Researcher: The binder covers a patch of helices and loop on a DUF6471 domain-containing protein from Alphaproteobacteria. The target sequence is MSDVDAMYQTRAKNILKAELKRRGLTYRELAERLTNLGSPESERNLTNKISRGSFTTAFFIMCMDAIGAKDVQLA

The binder is an antibody Fv, numbered sequentially along each chain, and it starts as VH: QVQLQQSAAELARPGASVKMSCKASGYTPYVQKDHWVKQRPGQGLEWIGYIITRYDYTEYNQNFKDKTTLTADKSSSTAYMQLNSLTSEDSAVYYCARLFPGKDGDYWGQGTLVTVSA VL: DIVLTQSPASLAVSLGQRATISCRASESVIKKDYQAMNWFQQTPGQPPKLLIYGASTLASGVPARFSGSGSGTDFSLNIHPMEEDDTAMYFCQQGKKSPVTFGGGTKLEIK

Co-folded model of the target and the binder:
Amino acid sequence: MSDVDAMYQTRAKNILKAELKRRGLTYRELAERLTNLGSPESERNLTNKISRGSFTTAFFIMCMDAIGAKDVQLA
Amino acid sequence: QVQLQQSAAELARPGASVKMSCKASGYTPYVQKDHWVKQRPGQGLEWIGYIITRYDYTEYNQNFKDKTTLTADKSSSTAYMQLNSLTSEDSAVYYCARLFPGKDGDYWGQGTLVTVSA
Amino acid sequence: DIVLTQSPASLAVSLGQRATISCRASESVIKKDYQAMNWFQQTPGQPPKLLIYGASTLASGVPARFSGSGSGTDFSLNIHPMEEDDTAMYFCQQGKKSPVTFGGGTKLEIK
């Protein structure tokens, strides 16, 4: 894994965390909403997946749907 | 807080079709599944399927695949279920519901009674 | 399909005593460290109401006399102390695997 890959994984993590923080949502609440959408998730596994920042685009989009985000600012 | 309001009771003859509605009121900013559940008198609950209204995405219990059609009107926050080729076995209360909630709790409509009689 | 077998089908419990309802799944309902097993109460003429989610987590607004336990395939709902308002049908439900399935129900009465 390159240093640039690690930098973008950190960016992905921070973008997702910022969207949660904007809405005052905990990882516990996100895990419950993902489970409700049909993607079962424990708080522990969710925390680890977000922390790595290597989650798929599909997972990211599902998280955005689960929290009600329709757009995301990258810059 | 979400409320699910279902359409009025239906009386139908065998072989006909009925279409019922489930309208969500109250605001939820996030995507949810609108589930449909059948309950015959004095019986248990059977899951029919769900629709994700935002995407018109459906999943059906195979036992209901040929019996039911789930649709939605995103602009009115309304989900619909059509029952086709009615028989007496279709006489039941049909609920719409938002299942598998976290701490926010589940939400159920009041039910739509369908009675199929000759 | 995951078949949920509830027992007993009917149960009469004296006021203040303990009611125990069992639910057995035909296969494990664990997915990614959580127990996809829920319990619902249904009084006559009403829609179901969630009591317990994730096998043991009490839903908001549900009295503490309700509790859930178990894991994997064997689950229990406990009501202690039994009160008059608890006369209802009780259903377990699994959300691990499509189709979503419910137990056959347990009718709980005061006696």

Modeller: That patch runs from R28 to L37 in helix and from G38 to S42 in loop, with helical N45, K49 and D65 to I67 alongside. All structures and outcomes here come from prediction, with no binding measured.

Researcher: What comes of V to N at position 31 of VH, with K to L at position 31 of VL? The valine rests against target L37 and D65 and makes a backbone hydrogen bond with D65. The lysine lies against P40.

Modeller: This variant is a poorer predicted binder, so the starting design remains the baseline. The model cannot place it with confidence. Polar asparagine may suit L37 less well than valine does, but either replacement could be responsible.

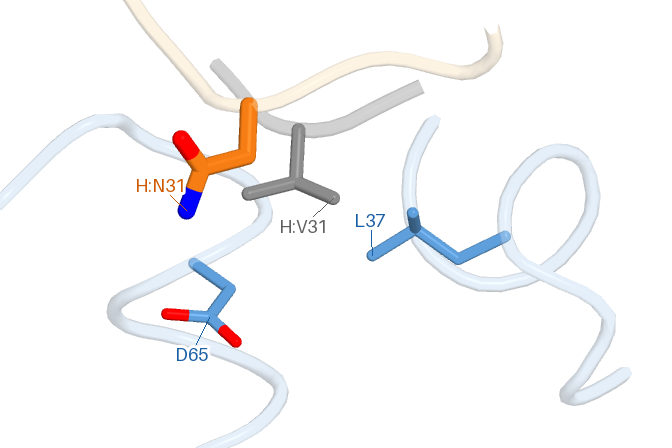
V to N at position 31 of VH, with the old side chain gray, the new one orange, and target L37 and D65 blue. Here and below, any dashes link polar atoms that lie close in one sampled model; the text goes by what most predictions agree on, which may be fewer bonds.

Researcher: And in VL, K to A at position 31 with D to L at position 33? The lysine touches target P40, and the aspartate hydrogen-bonds to N45.

Modeller: The pair is predicted to be harmless, without a gain, and is not kept. Alanine still reaches P40, while leucine gives up the hydrogen bond and only grazes S42 and R44. Neither original charge seems essential.

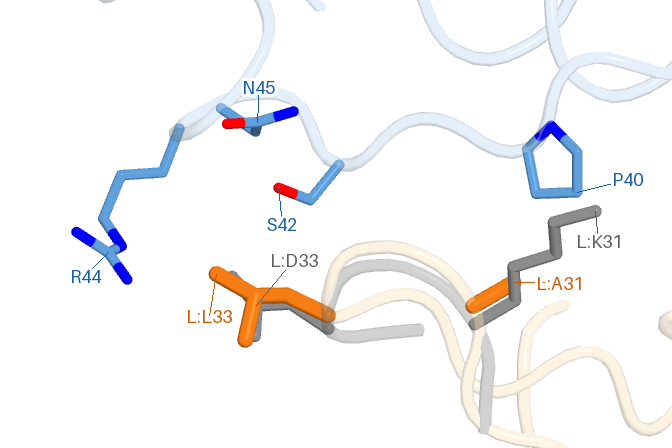
K to A at position 31 and D to L at position 33 of VL, with target P40, S42, R44 and N45.

Researcher: In VH, Y55 leans on target D65 and hydrogen-bonds to it, while P101 brushes N36. What about Y to R at position 55 with P to M at position 101?

Modeller: The calculation favors this variant, and it becomes the baseline. Arginine forms a salt bridge with D65, while neighboring VH R54 loses its own. Methionine finds no consistent partner. With one bridge traded for another, the contacts don't explain the gain.

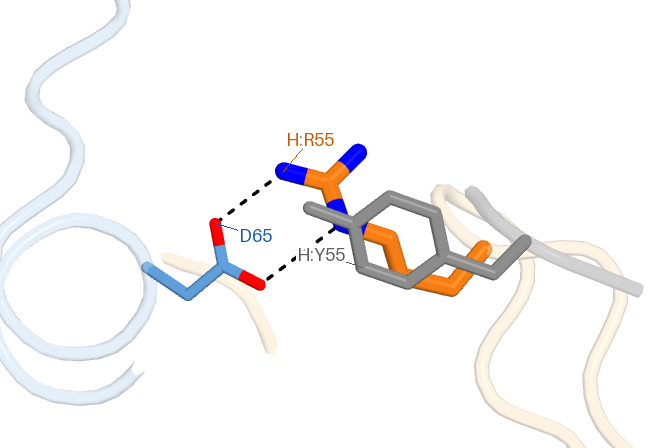
Y to R at position 55 of VH, with target D65.

Researcher: Take Y to F at position 34 and Y to I at position 53, both in VL. Y34 lies against target T35 and P40, and framework residue Y53 both touches and hydrogen-bonds to E32.

Modeller: That is a predicted loss, and both tyrosines stay. Phenylalanine preserves the T35 and P40 contacts, but isoleucine, shorter and without a hydroxyl, loses E32. That makes position 53 the likelier cause, though the two are not separated.

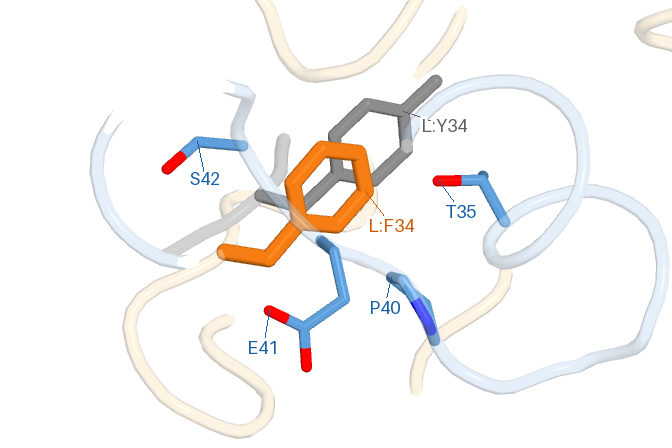
Y to F at position 34 of VL, with target T35, P40, E41 and S42.

Researcher: What does V to Y at position 31 of VH do alone? The valine sits against target L37 and D65, bonded backbone to backbone with D65.

Modeller: It is much less likely to bind, by the model, and is dropped. No reliable pose emerges. A large ring may not fit where the two backbones come so close.

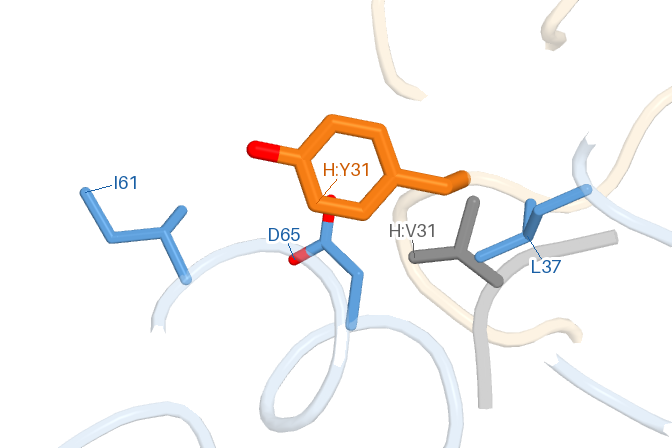
V to Y at position 31 of VH, overlaid on the baseline's pose, with target L37, I61 and D65.

Researcher: Consider F to G at position 100 of VH with T to N at position 57 of VL. The phenylalanine rests on target N36, and the threonine has no regular partner.

Modeller: The prediction hardly moves, so the baseline stands. Glycine only skims N36, and asparagine makes no lasting contact. The ring apparently contributes little against that polar side chain.

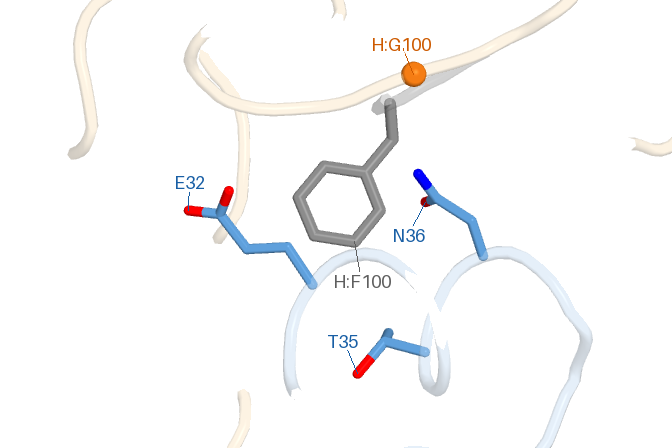
F to G at position 100 of VH, with target E32, T35 and N36.

Researcher: VH R55 has a salt bridge with target D65. What happens on going back, R to Y at position 55?

Modeller: The calculation has no real preference, and arginine stays. Tyrosine again touches and hydrogen-bonds to D65, and VH R54 recovers its bridge. VH M101 and K103 also gain hydrogen bonds involving backbone, with N36 and E32 respectively. D65 seems satisfied either way, which suggests the earlier gain may owe more to M101.

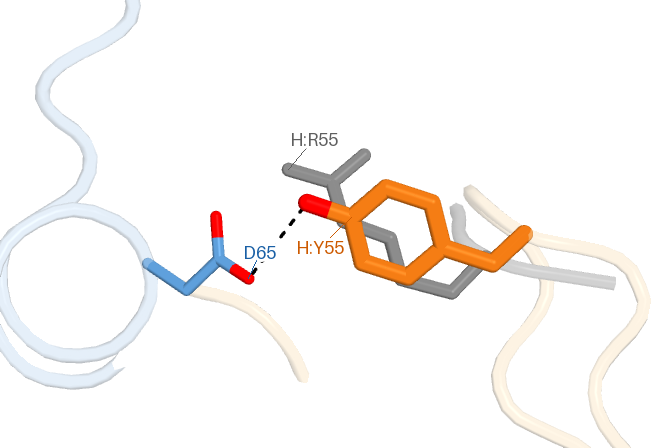
R to Y at position 55 of VH, with target D65.

Researcher: How about A to V at position 36 and A to Q at position 59 of VL? Neither alanine is in steady touch with the target.

Modeller: This is a better predicted binder, and both replacements enter the baseline. Valine reaches target P40, glutamine stays clear of the interface, and VH M101 now settles against E32. Extra nonpolar contact with the proline ring is a plausible reason, though valine is not tested alone.

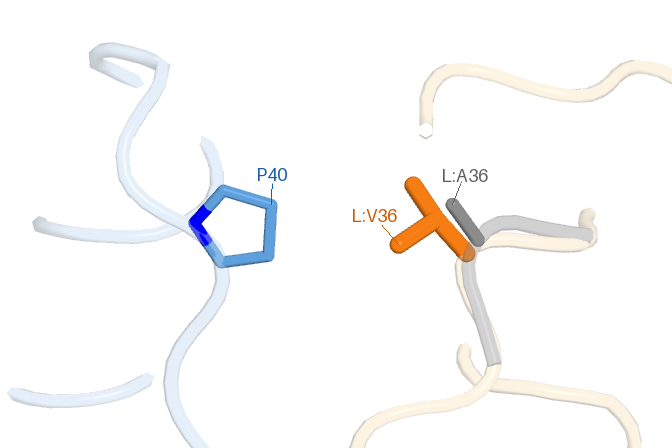
A to V at position 36 of VL, with target P40.

Researcher: VH Y30 lies across target R33, A66 and I67, and VL Y34 across T35, P40 and E41. What follows from Y to T at position 30 of VH with Y to N at position 34 of VL?

Modeller: A large predicted loss, so neither is kept. The model finds no convincing arrangement for the complex. Small polar side chains probably cannot cover what the broad rings do, but I can't say which ring matters more.

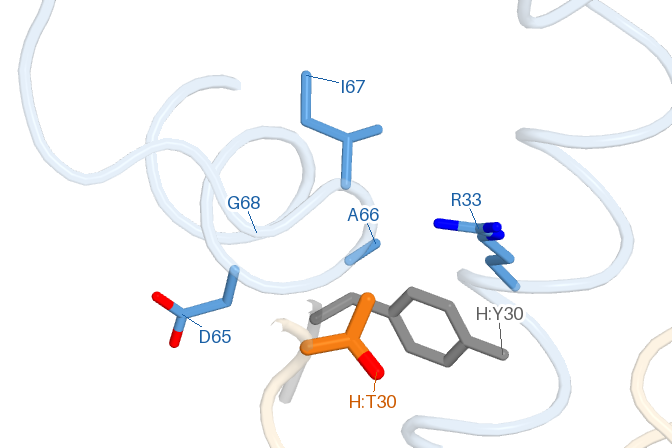
Y to T at position 30 of VH, with target R33, D65, A66, I67 and G68.

Researcher: And R to S at position 55 of VH with Y to L at position 34 of VL? The arginine pairs with target D65, and the tyrosine covers T35, P40 and E41.

Modeller: The calculation strongly disfavors this variant, and the baseline holds. Its placement is too uncertain to read contacts from. Serine may be too short for D65, and leucine may be a poor substitute for a flat ring. Either could account for it.

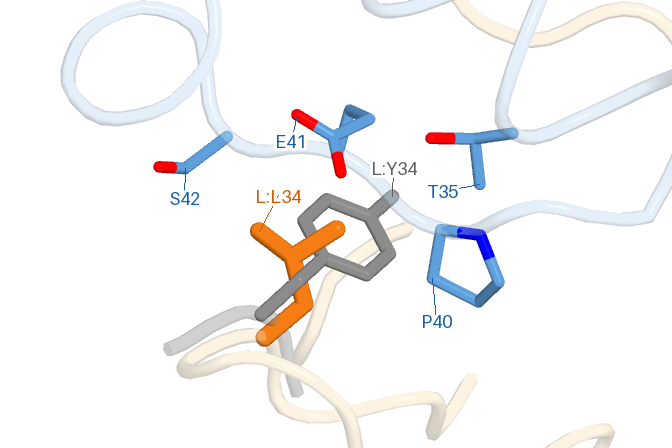
Y to L at position 34 of VL, with target T35, P40, E41 and S42.

Researcher: In this baseline, VL D33 only grazes target S42. What about D to N at position 33?

Modeller: That is predicted to be helpful and is carried forward. Asparagine lies against N45 and hydrogen-bonds to it, while VL K32 gains contact with E41 and a backbone hydrogen bond with S42. An amide can both donate and accept hydrogen bonds, which may help seat this loop.

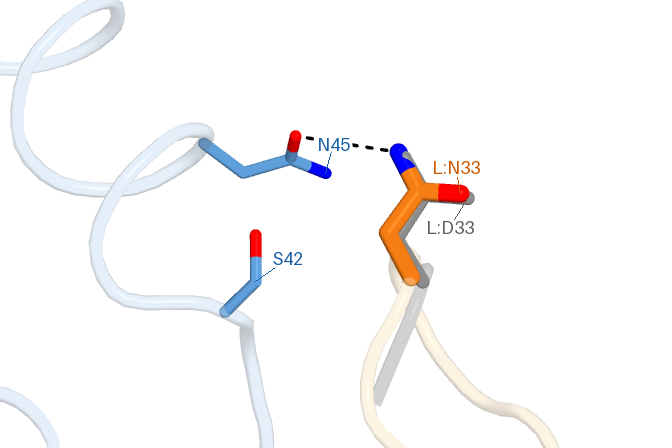
D to N at position 33 of VL, with target S42 and N45.

Researcher: What of F to G at position 100 of VH by itself? The ring still rests on target N36.

Modeller: The variant is more likely to bind, by the model, and becomes the baseline. Glycine scarcely meets N36, VH V31 loses L37, and VL K32 loses its new E41 and S42 contacts. Those losses don't explain a gain. Glycine may let the loop relax, though the earlier pair containing it was neutral, so context may matter.

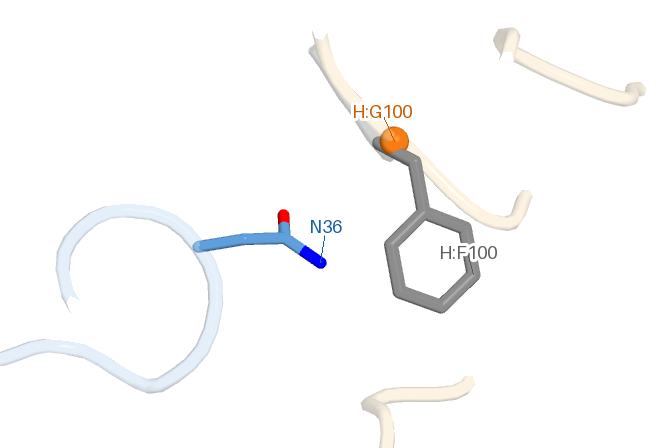
F to G at position 100 of VH, with target N36.

Researcher: And T to N at position 57 of VL alone? The threonine now brushes target R28.

Modeller: It makes no appreciable predicted difference and is not adopted. Asparagine has no stable contact, although VH K33 gains a hydrogen bond to the N36 backbone. Position 57 looks peripheral.

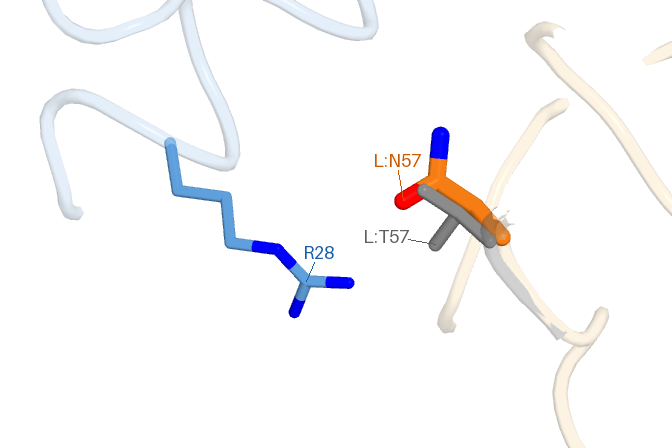
T to N at position 57 of VL, with target R28.

Researcher: VH V31 now touches target D65 and keeps their backbone hydrogen bond. How does V to Y at position 31 fare in this baseline?

Modeller: It is predicted to be very harmful, and valine stays. Tyrosine touches D65 but loses the backbone bond. In VL, K31 gains a hydrogen bond to the G38 backbone, but V36 leaves P40, and K32 moves away from N45 and K49. The extra bulk seems to shift the whole Fv.

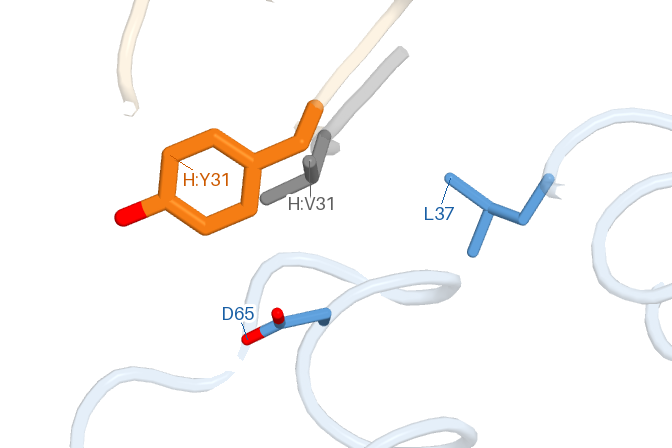
V to Y at position 31 of VH, with target L37 and D65.

Researcher: Suppose we take K to G at position 103 of VH and N to E at position 33 of VL. The lysine has a salt bridge with target E29, and the asparagine now only skims S42 and N45.

Modeller: The result is a far poorer predicted binder, which is discarded. The model settles on no trustworthy pose. Glycine cannot bridge to E29, and both replacements make the binder more negative against a patch with several acidic residues. Their separate costs are unknown.

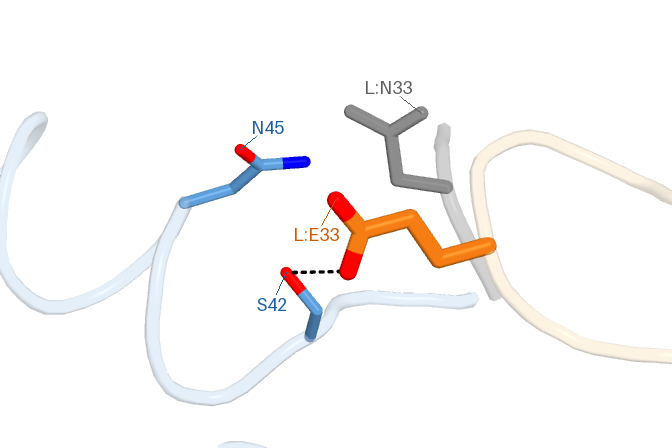
N to E at position 33 of VL, with target S42 and N45.

Researcher: What about N to D at position 33 of VL, from the same light contact with target S42 and N45?

Modeller: The prediction is essentially level, and asparagine remains. Aspartate hydrogen-bonds to S42. So the earlier advantage of the amide seems to depend on context, and a negative charge is tolerable here.

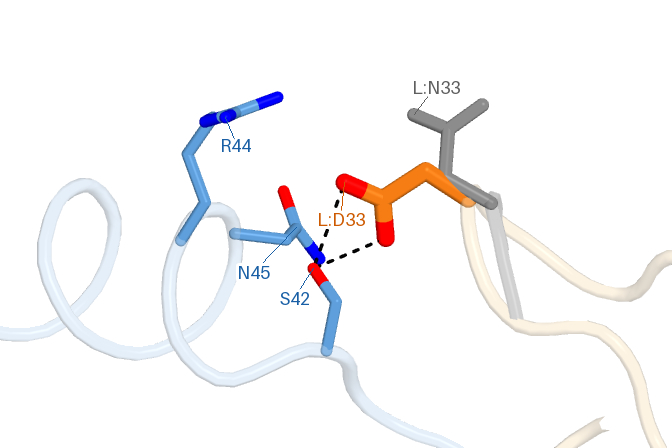
N to D at position 33 of VL, with target S42, R44 and N45.

Researcher: VL K32 has a hydrogen bond involving backbone with target N45, and sits near the like charge of K49. What does K to P at position 32 do?

Modeller: It is predicted to be harmless but no help, so lysine stays. Proline just brushes P40. Losing the hydrogen bond may be offset by relieving the repulsion.

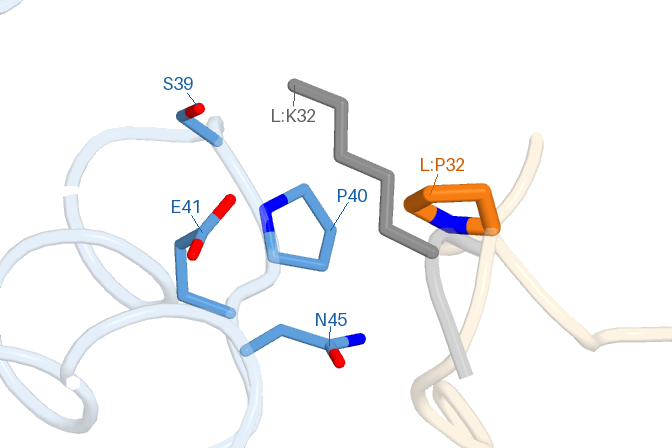
K to P at position 32 of VL, with target S39, P40, E41 and N45.

Researcher: And in VL, N to T at position 33 with Y to I at position 53? The asparagine grazes target S42 and N45, while the tyrosine lies against E32 and hydrogen-bonds to it.

Modeller: This variant is heavily disfavored by the calculation and is not kept. Threonine hydrogen-bonds to N45 and VH M101 gains contact with N36, but VL K32 loses its N45 bond and isoleucine loses E32. Both variants carrying this isoleucine fare worse, which points to Y53 without isolating it.

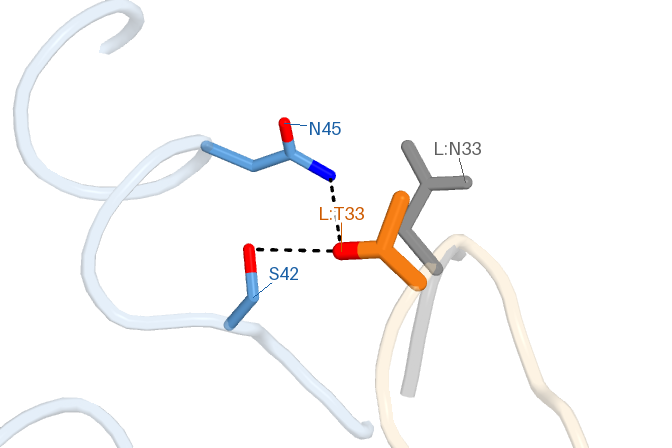
N to T at position 33 of VL, with target S42 and N45.

Researcher: Which design comes out best overall?

Modeller: The current baseline, a far better predicted binder than the start, with a confidently modelled interface. In VH it carries Y to R at position 55, F to G at position 100 and P to M at position 101. In VL it carries D to N at position 33, A to V at position 36 and A to Q at position 59. Its sequence is VH: QVQLQQSAAELARPGASVKMSCKASGYTPYVQKDHWVKQRPGQGLEWIGYIITRRDYTEYNQNFKDKTTLTADKSSSTAYMQLNSLTSEDSAVYYCARLGMGKDGDYWGQGTLVTVSA VL: DIVLTQSPASLAVSLGQRATISCRASESVIKKNYQVMNWFQQTPGQPPKLLIYGASTLQSGVPARFSGSGSGTDFSLNIHPMEEDDTAMYFCQQGKKSPVTFGGGTKLEIK

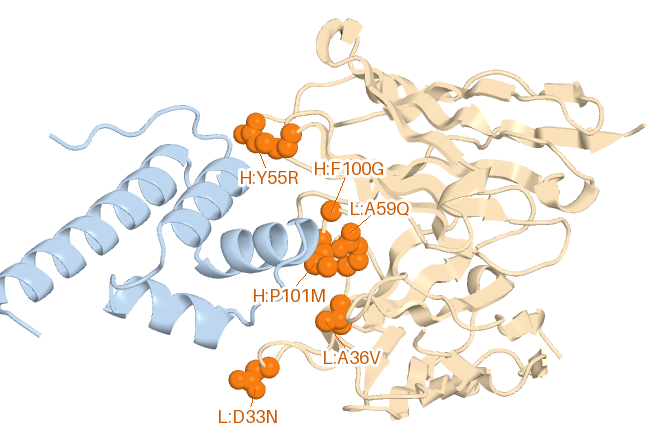
The whole final complex, with the target pale blue, the binder pale orange, and side chains that differ from the start as orange spheres.

Researcher: What does this target want from a binder?

Modeller: The predictions favor partners for its acidic residues: arginine or tyrosine at VH 55 for D65, lysine at VH 103 for E29, and tyrosine at VL 53 for E32. VH D104 answers target R33, and VH K33 bonds to the L37 backbone. They also favor rings at VH 30, over R33, A66 and I67, and at VL 34, over T35 and P40, with nonpolar support from VL V36 and VH M101. Much of this rests on paired replacements.

The clearest single lesson is to keep compact valine at VH 31, where the backbone meets D65, and to avoid a bulky ring there. Glycine suits VH 100, while VL positions 31, 32, 33 and 57 allow some variation. Avoid stripping away the interface rings or the partners of the acidic residues, since variants that do so are predicted to bind less well.